Side-chain replacements in a minibinder against a MarR family regulator

The target is a MarR family DNA-binding transcriptional regulator from Actinomycetes: MPVDAGELYVVLRRVRPLHLLSARAVTAALAGEQVTMGVRALLEALLDTGPAPVPAIARTLSLPRQVIQRLVDQARGLGLVTTAPNPAHRRSPLVVLTDEGRAAFDRIHDAELRALGPIAAGLDPGDVAAAVRVLDALVTGIGRITADAPPVPIEEAP

The starting design is a minibinder of 64 residues: MTPTEKLEMLLEKIKKAKGKRRKRAYIEAMDVFIEIENNGEYFTPEQYRILRKIEKVMEESKKE

Computed backbone of the complex, before any changes:
Amino acid sequence: MPVDAGELYVVLRRVRPLHLLSARAVTAALAGEQVTMGVRALLEALLDTGPAPVPAIARTLSLPRQVIQRLVDQARGLGLVTTAPNPAHRRSPLVVLTDEGRAAFDRIHDAELRALGPIAAGLDPGDVAAAVRVLDALVTGIGRITADAPPVPIEEAP
Amino acid sequence: MTPTEKLEMLLEKIKKAKGKRRKRAYIEAMDVFIEIENNGEYFTPEQYRILRKIEKVMEESKKE
Repeated sequence: MPVDAGELYVVLRRVRPLHLLSARAVTAALAGEQVTMGVRALLEALLDTGPAPVPAIARTLSLPRQVIQRLVDQARGLGLVTTAPNPAHRRSPLVVLTDEGRAAFDRIHDAELRALGPIAAGLDPGDVAAAVRVLDALVTGIGRITADAPPVPIEEAP
Repeated sequence: MTPTEKLEMLLEKIKKAKGKRRKRAYIEAMDVFIEIENNGEYFTPEQYRILRKIEKVMEESKKE
């Protein structure tokens, strides 16, 4: 039985508050750490992809390349990433996690998983798997819509 | 001062300054975008427009 678009929209309504609450929880957990929310996201992306140039990281994180470059500079100053030559593109160095960067992310992620434990204990695995499928479908489907639409520079139009 | 207001001020500094002063203002602007990201907020359409204007000025400055 197909899902009505209005029913799908109910899922979308959850995304903003979930994102904002998760960001606040992560930020609070990072208090006193040198690793910020943005740097944490960079480390996670590199763990998922391996060494990557800034444009690829920007696509992964859906952030402008210039913001990613600044995050890389910050993480590099903390000793959490380094750069390596990119034989495919001389002007796009590969960003590489250091051992300290991996250790920092693992420590943070372990604490996050422990915090999620009580929530997870109350959930059915089948419901979690279904939620993942729905969220993946939304990401893919909305990604196709935005790829077909031009950027909307509202302020630049009279 | 809101993030958008600060970005507007920094855009004006980037347009008027040259050399190291322009670079510092550019870095400060990128740090504003990072602060928005660190707070778990999305960039507004206005903030994206300011970013594109900053990019244009920085790209044009490389020709001089």

The site centers on a target helix bearing Gln66, Val67, Arg70, Leu71 and Gln74, together with Leu63 and Pro64 in the preceding loop. The binder lays its second helix across this surface. Its following loop reaches target His19, and its third helix meets target Pro64, Gln66 and Ile154. All structures and outcomes here are computed predictions, with no measurements behind them. Each trial makes one replacement in the best design so far, called the reference.

The first trial puts aspartate in place of binder Tyr42, and the prediction is probably looser binding than the reference. In the binder's loop, the tyrosine ring rests against target His19, whereas the variant cannot be placed reliably on the target. A small, charged side chain seems a poor substitute for a broad ring, and tyrosine stays.

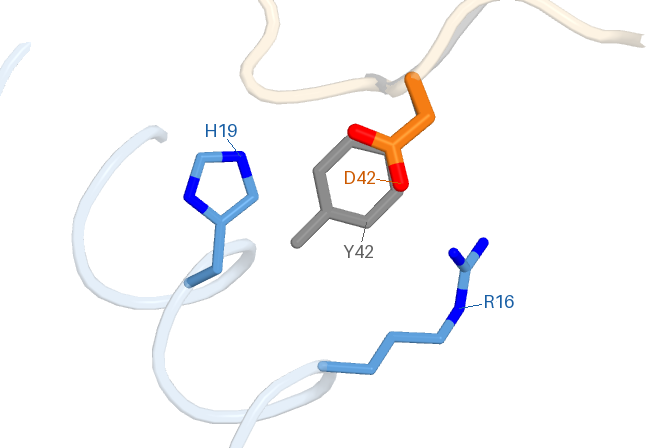
Aspartate in place of Tyr42, overlaid on the reference pose near target Arg16 and His19, with the old side chain gray, the new one orange and target residues blue. Only one of the repeated predictions is pictured each time, with dashes for its possible hydrogen bonds; the text goes by what most predictions agree on, which may be fewer bonds.

Glutamine in place of binder Ile34 is expected to weaken the complex. From the second helix, isoleucine lies against target Arg70 and Leu71; with glutamine, the binding arrangement becomes uncertain. A polar amide presumably suits neither the leucine nor the hydrocarbon stem of the arginine. The replacement is set aside.

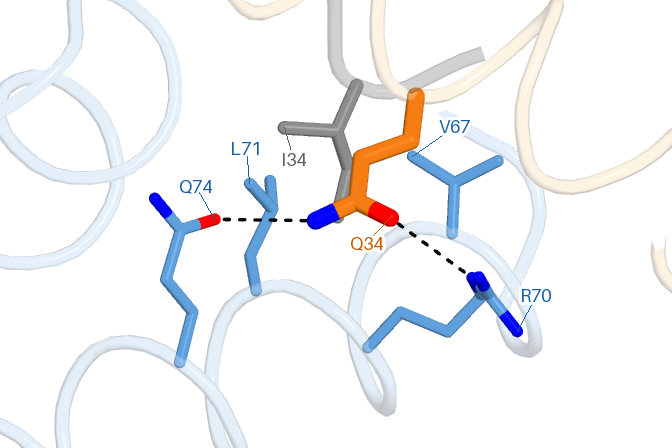
Glutamine in place of Ile34, with target Val67, Arg70, Leu71 and Gln74.

Modeled next is valine in place of binder Pro45, and it appears to impair binding. Proline sits at the beginning of the third helix and touches target Ile154, while the variant yields no dependable contacts. Valine is also nonpolar, so what is missed may be the shape of the proline ring or its restraint on the backbone. Proline is retained.

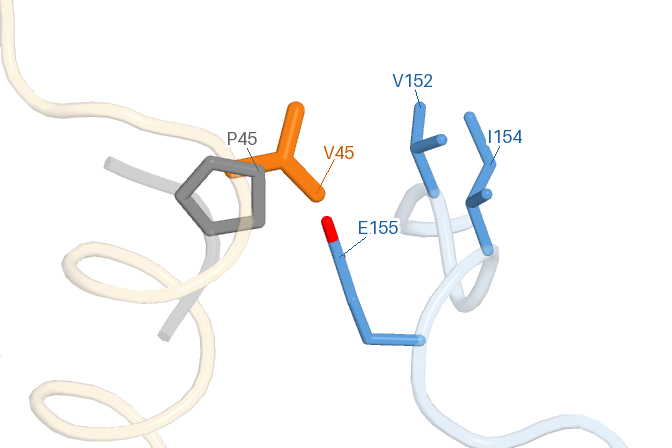
Valine in place of Pro45, beside target Val152, Ile154 and Glu155.

With phenylalanine in place of binder Tyr42, predicted binding is probably tighter than the reference. Both rings lie against target His19, and elsewhere binder Asn38 loses its contact with target Met37. These contacts do not explain the gain, although the aspartate result fits a position that prefers a ring to polar groups. This variant becomes the reference.

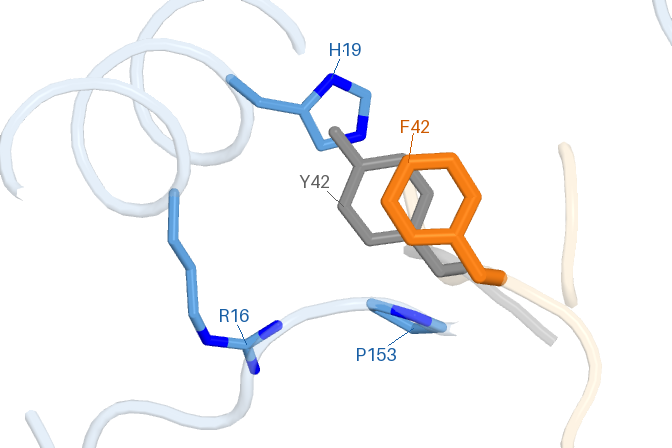
Phenylalanine in place of Tyr42, with target Arg16, His19 and Pro153.

Asparagine in place of binder Asp31 is expected to weaken the complex greatly. The aspartate, on the second helix, forms a salt bridge with target Arg70 and a hydrogen bond to target Gln74. Asparagine has nearly the same shape but no charge, and the variant finds no well-defined position. The salt bridge therefore seems important, and aspartate remains.

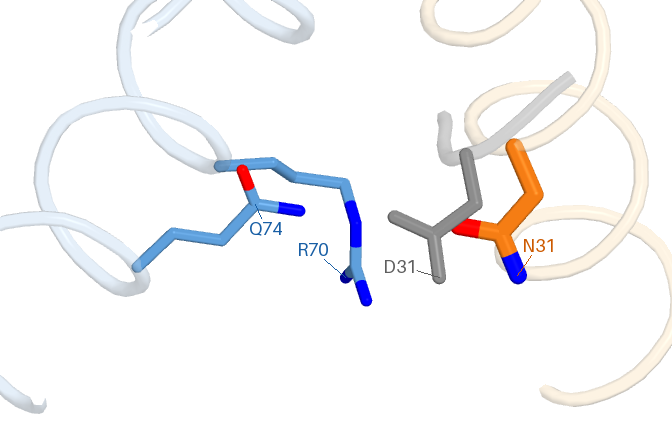
Asparagine in place of Asp31, facing target Arg70 and Gln74.

When serine is modeled in place of binder Glu55, it appears to enhance binding. Both side chains reach from the third helix to form a hydrogen bond with target Gln66, so that bond does not account for the difference. Removing a long, negatively charged side chain near target Glu155 may relieve some repulsion. Ser55 joins Phe42 in the reference.

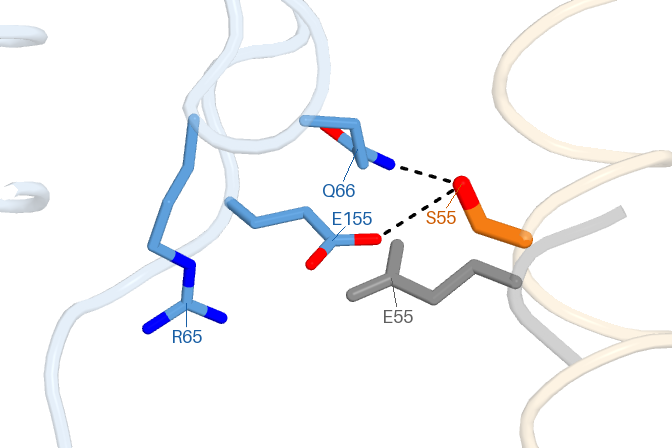
Serine in place of Glu55, near target Arg65, Gln66 and Glu155.

Aspartate in place of binder Glu37 is probably indistinguishable from the reference in predicted binding. Either acid leans from the second helix against target Leu63, and in the variant binder Asn38 regains contact with target Met37. Shortening the side chain while keeping its charge seems to matter little here, so glutamate stays.

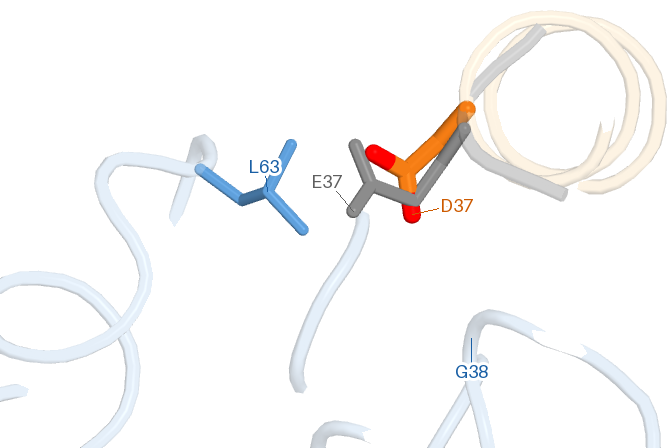
Aspartate in place of Glu37, with target Gly38 and Leu63.

A much weaker complex is expected with tyrosine in place of binder Ile34. The fit of isoleucine against target Arg70 and Leu71 gives way to an uncertain placement of the binder. A large, rigid ring with a polar tip may be more than this space can accommodate. The reference is unchanged.

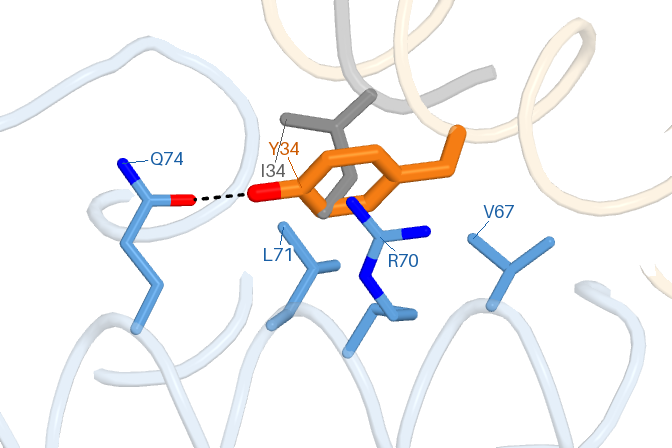
Tyrosine in place of Ile34, among target Val67, Arg70, Leu71 and Gln74.

The next model has glutamate in place of binder Asp31, which appears to impair binding severely. The negative charge is preserved, yet no reliable arrangement emerges to replace the links to target Arg70 and Gln74. Taken with the asparagine result, this suggests that both charge and reach matter: one extra methylene may carry the carboxylate out of position. Aspartate is kept.

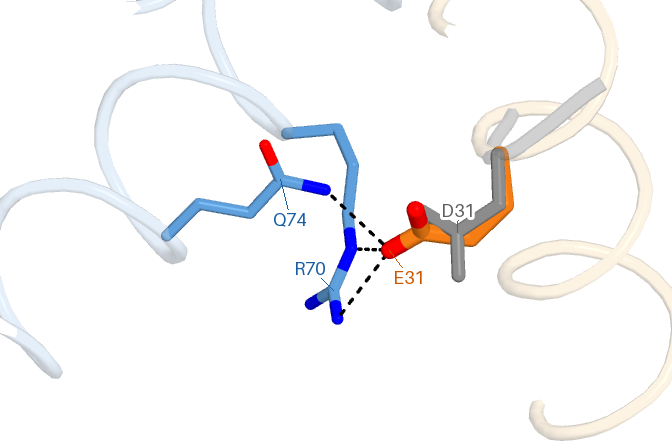
Glutamate in place of Asp31, beside target Arg70 and Gln74.

For glutamine in place of binder Glu41, computed binding is probably on a par with the reference. This loop glutamate only grazes target His19, and glutamine makes no consistent contact with the target. A residue so peripheral can apparently lose its charge with little consequence. The replacement is not carried forward.

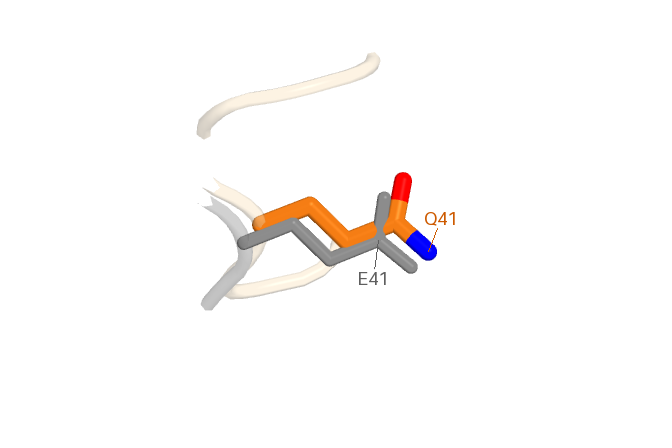
Glutamine in place of Glu41, with no target residue near enough to be drawn.

Alanine in place of binder Ser55 is expected to leave the strength of the complex about the same. Serine forms a hydrogen bond to target Gln66, which alanine merely brushes. The bond thus seems dispensable, and the earlier gain at this position more likely comes from removing glutamate's length or charge. Serine remains in the reference.

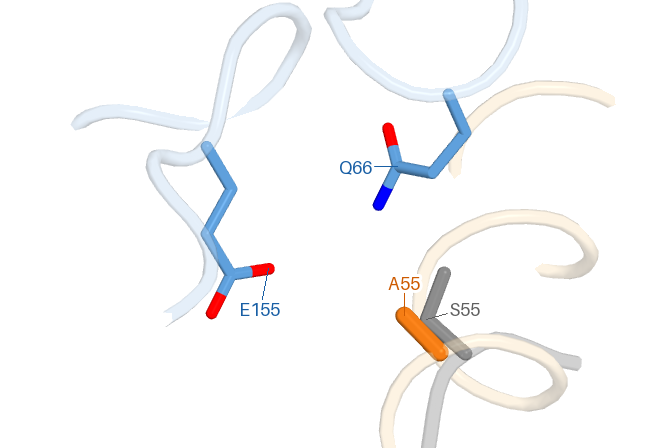
Alanine in place of Ser55, near target Gln66 and Glu155.

Isoleucine modeled in place of binder Leu51 appears to impair binding. Both isomers sit on the third helix against target Pro64 and Gln66, so the contacts offer no explanation. Isoleucine branches closer to the backbone, which may suit the helix or the local fit less well. Leucine is retained.

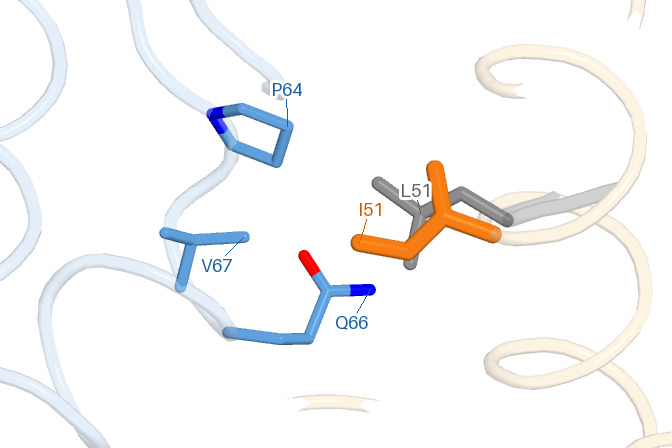
Isoleucine in place of Leu51, with target Pro64, Gln66 and Val67.

Phenylalanine in place of binder Asn38 is, by prediction, probably far looser than the reference. Near the end of the second helix, asparagine forms a hydrogen bond to the backbone of target Gly38. The ring instead touches target Met37, Gly38, Ala41, Leu63 and Leu71, but the binder shifts. Binder Gly40 loses its backbone hydrogen bond to target His19, and binder Phe43 parts from target Val67. The new packing seemingly cannot repay what is disrupted, and asparagine stays.

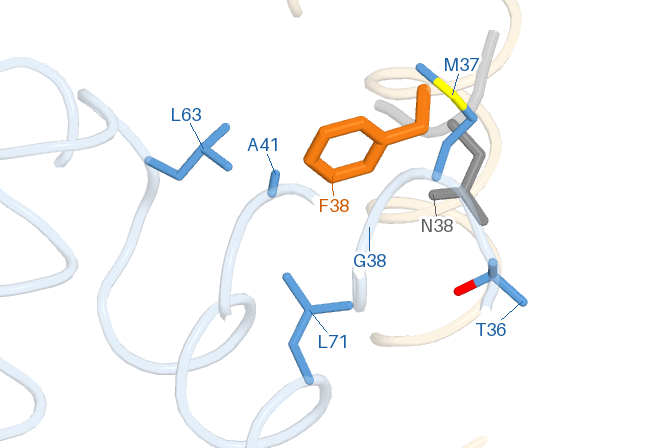
Phenylalanine in place of Asn38, among target Thr36, Met37, Gly38, Ala41, Leu63 and Leu71.

Tryptophan in place of binder Asp31 is expected to weaken the complex sharply. The indole cannot reproduce aspartate's pairing with target Arg70 and Gln74, and the variant has no trustworthy placement. Lost charge and added bulk probably both contribute. The reference keeps aspartate.

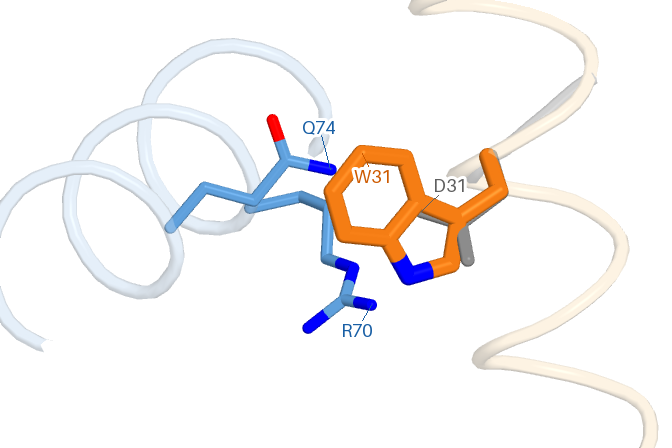
Tryptophan in place of Asp31, overlaid on the reference pose beside target Arg70 and Gln74.

This trial models methionine in place of binder Ile34, and binding appears greatly impaired. Isoleucine nestles against target Arg70 and Leu71, whereas the variant's position is left unresolved. Because methionine is also nonpolar, hydrophobicity alone seems insufficient. Together with glutamine and tyrosine, it points to a need for isoleucine's compact, branched shape, and the reference stands.

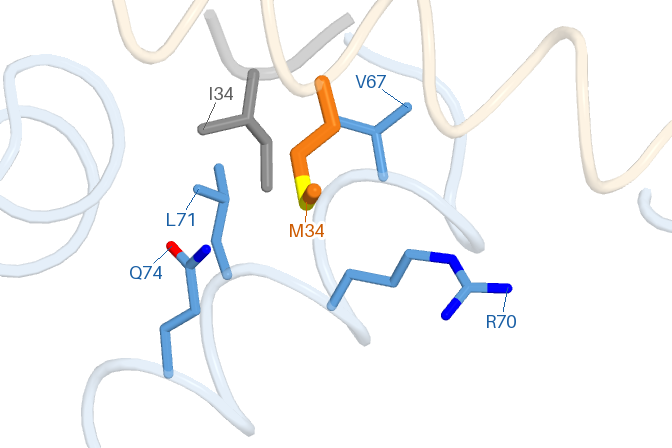
Methionine in place of Ile34, with target Val67, Arg70, Leu71 and Gln74.

With tyrosine in place of binder Glu37, the predicted complex is probably tighter than the reference. Glutamate touches only target Leu63; tyrosine keeps that contact and extends to target Met37, Gly38 and Ala41. The ring plausibly covers a largely nonpolar patch that neither acid fills. Phenylalanine at binder position 38 reaches the same residues, but from position 37 a ring does so with the neighboring hydrogen bonds intact. Tyrosine is carried forward.

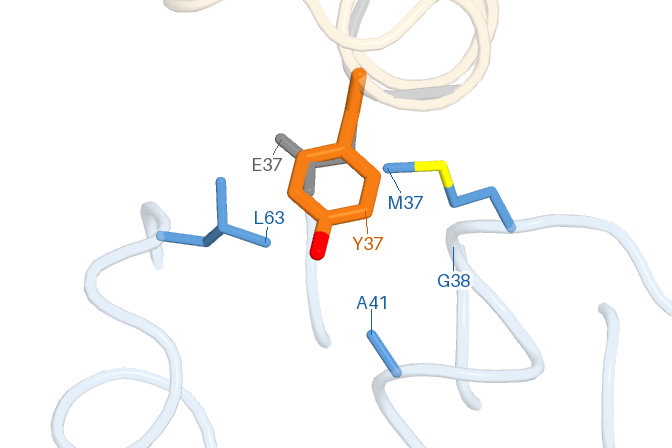
Tyrosine in place of Glu37, with target Met37, Gly38, Ala41 and Leu63.

The best design of the series combines Tyr37, Phe42 and Ser55. Its interface is modeled with confidence, and it ranks far above the starting design in predicted binding.

Its sequence is: MTPTEKLEMLLEKIKKAKGKRRKRAYIEAMDVFIEIYNNGEFFTPEQYRILRKISKVMEESKKE

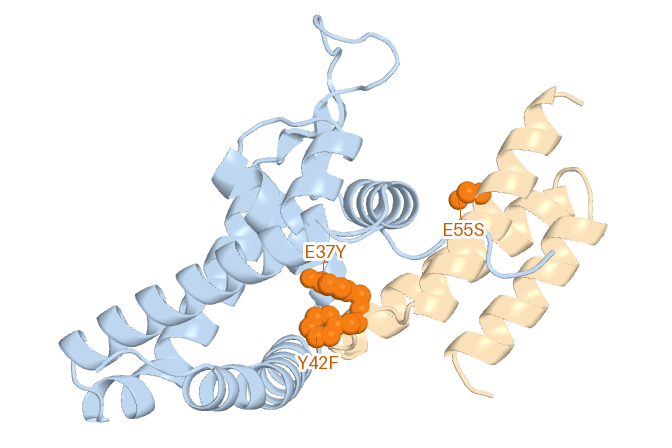
The whole final complex, with the target pale blue, the binder pale orange and side chains that differ from the start as orange spheres.

Against this target, the predictions favor a closely fitted core on the binder's second helix. Position 31 calls for aspartate, with its short reach and negative charge, opposite target Arg70 and Gln74. Position 34 calls for isoleucine against target Arg70 and Leu71. Every alternative tried at these two positions fares worse, even the conservative ones. Further along, tyrosine is favored at position 37 to cover the patch around target Ala41 and Leu63, while position 38 does better with asparagine, bonded to the target backbone, than with a bulky ring that displaces the binder.

Around that core, the predictions favor phenylalanine at binder position 42 against target His19, proline at 45, leucine at 51 against target Pro64, and a small, neutral residue at 55 beside target Gln66. Binder Ile27, Met30, Phe33, Gly40, Phe43, Tyr48 and Arg52 also meet the target in the final model, but their preferences are untested, and position 41 accepts either glutamate or glutamine. The choices to avoid are aspartate at 42, glutamate at 55, and changes of charge, length or branching at 31, 34 and 51, however similar the new side chain may look.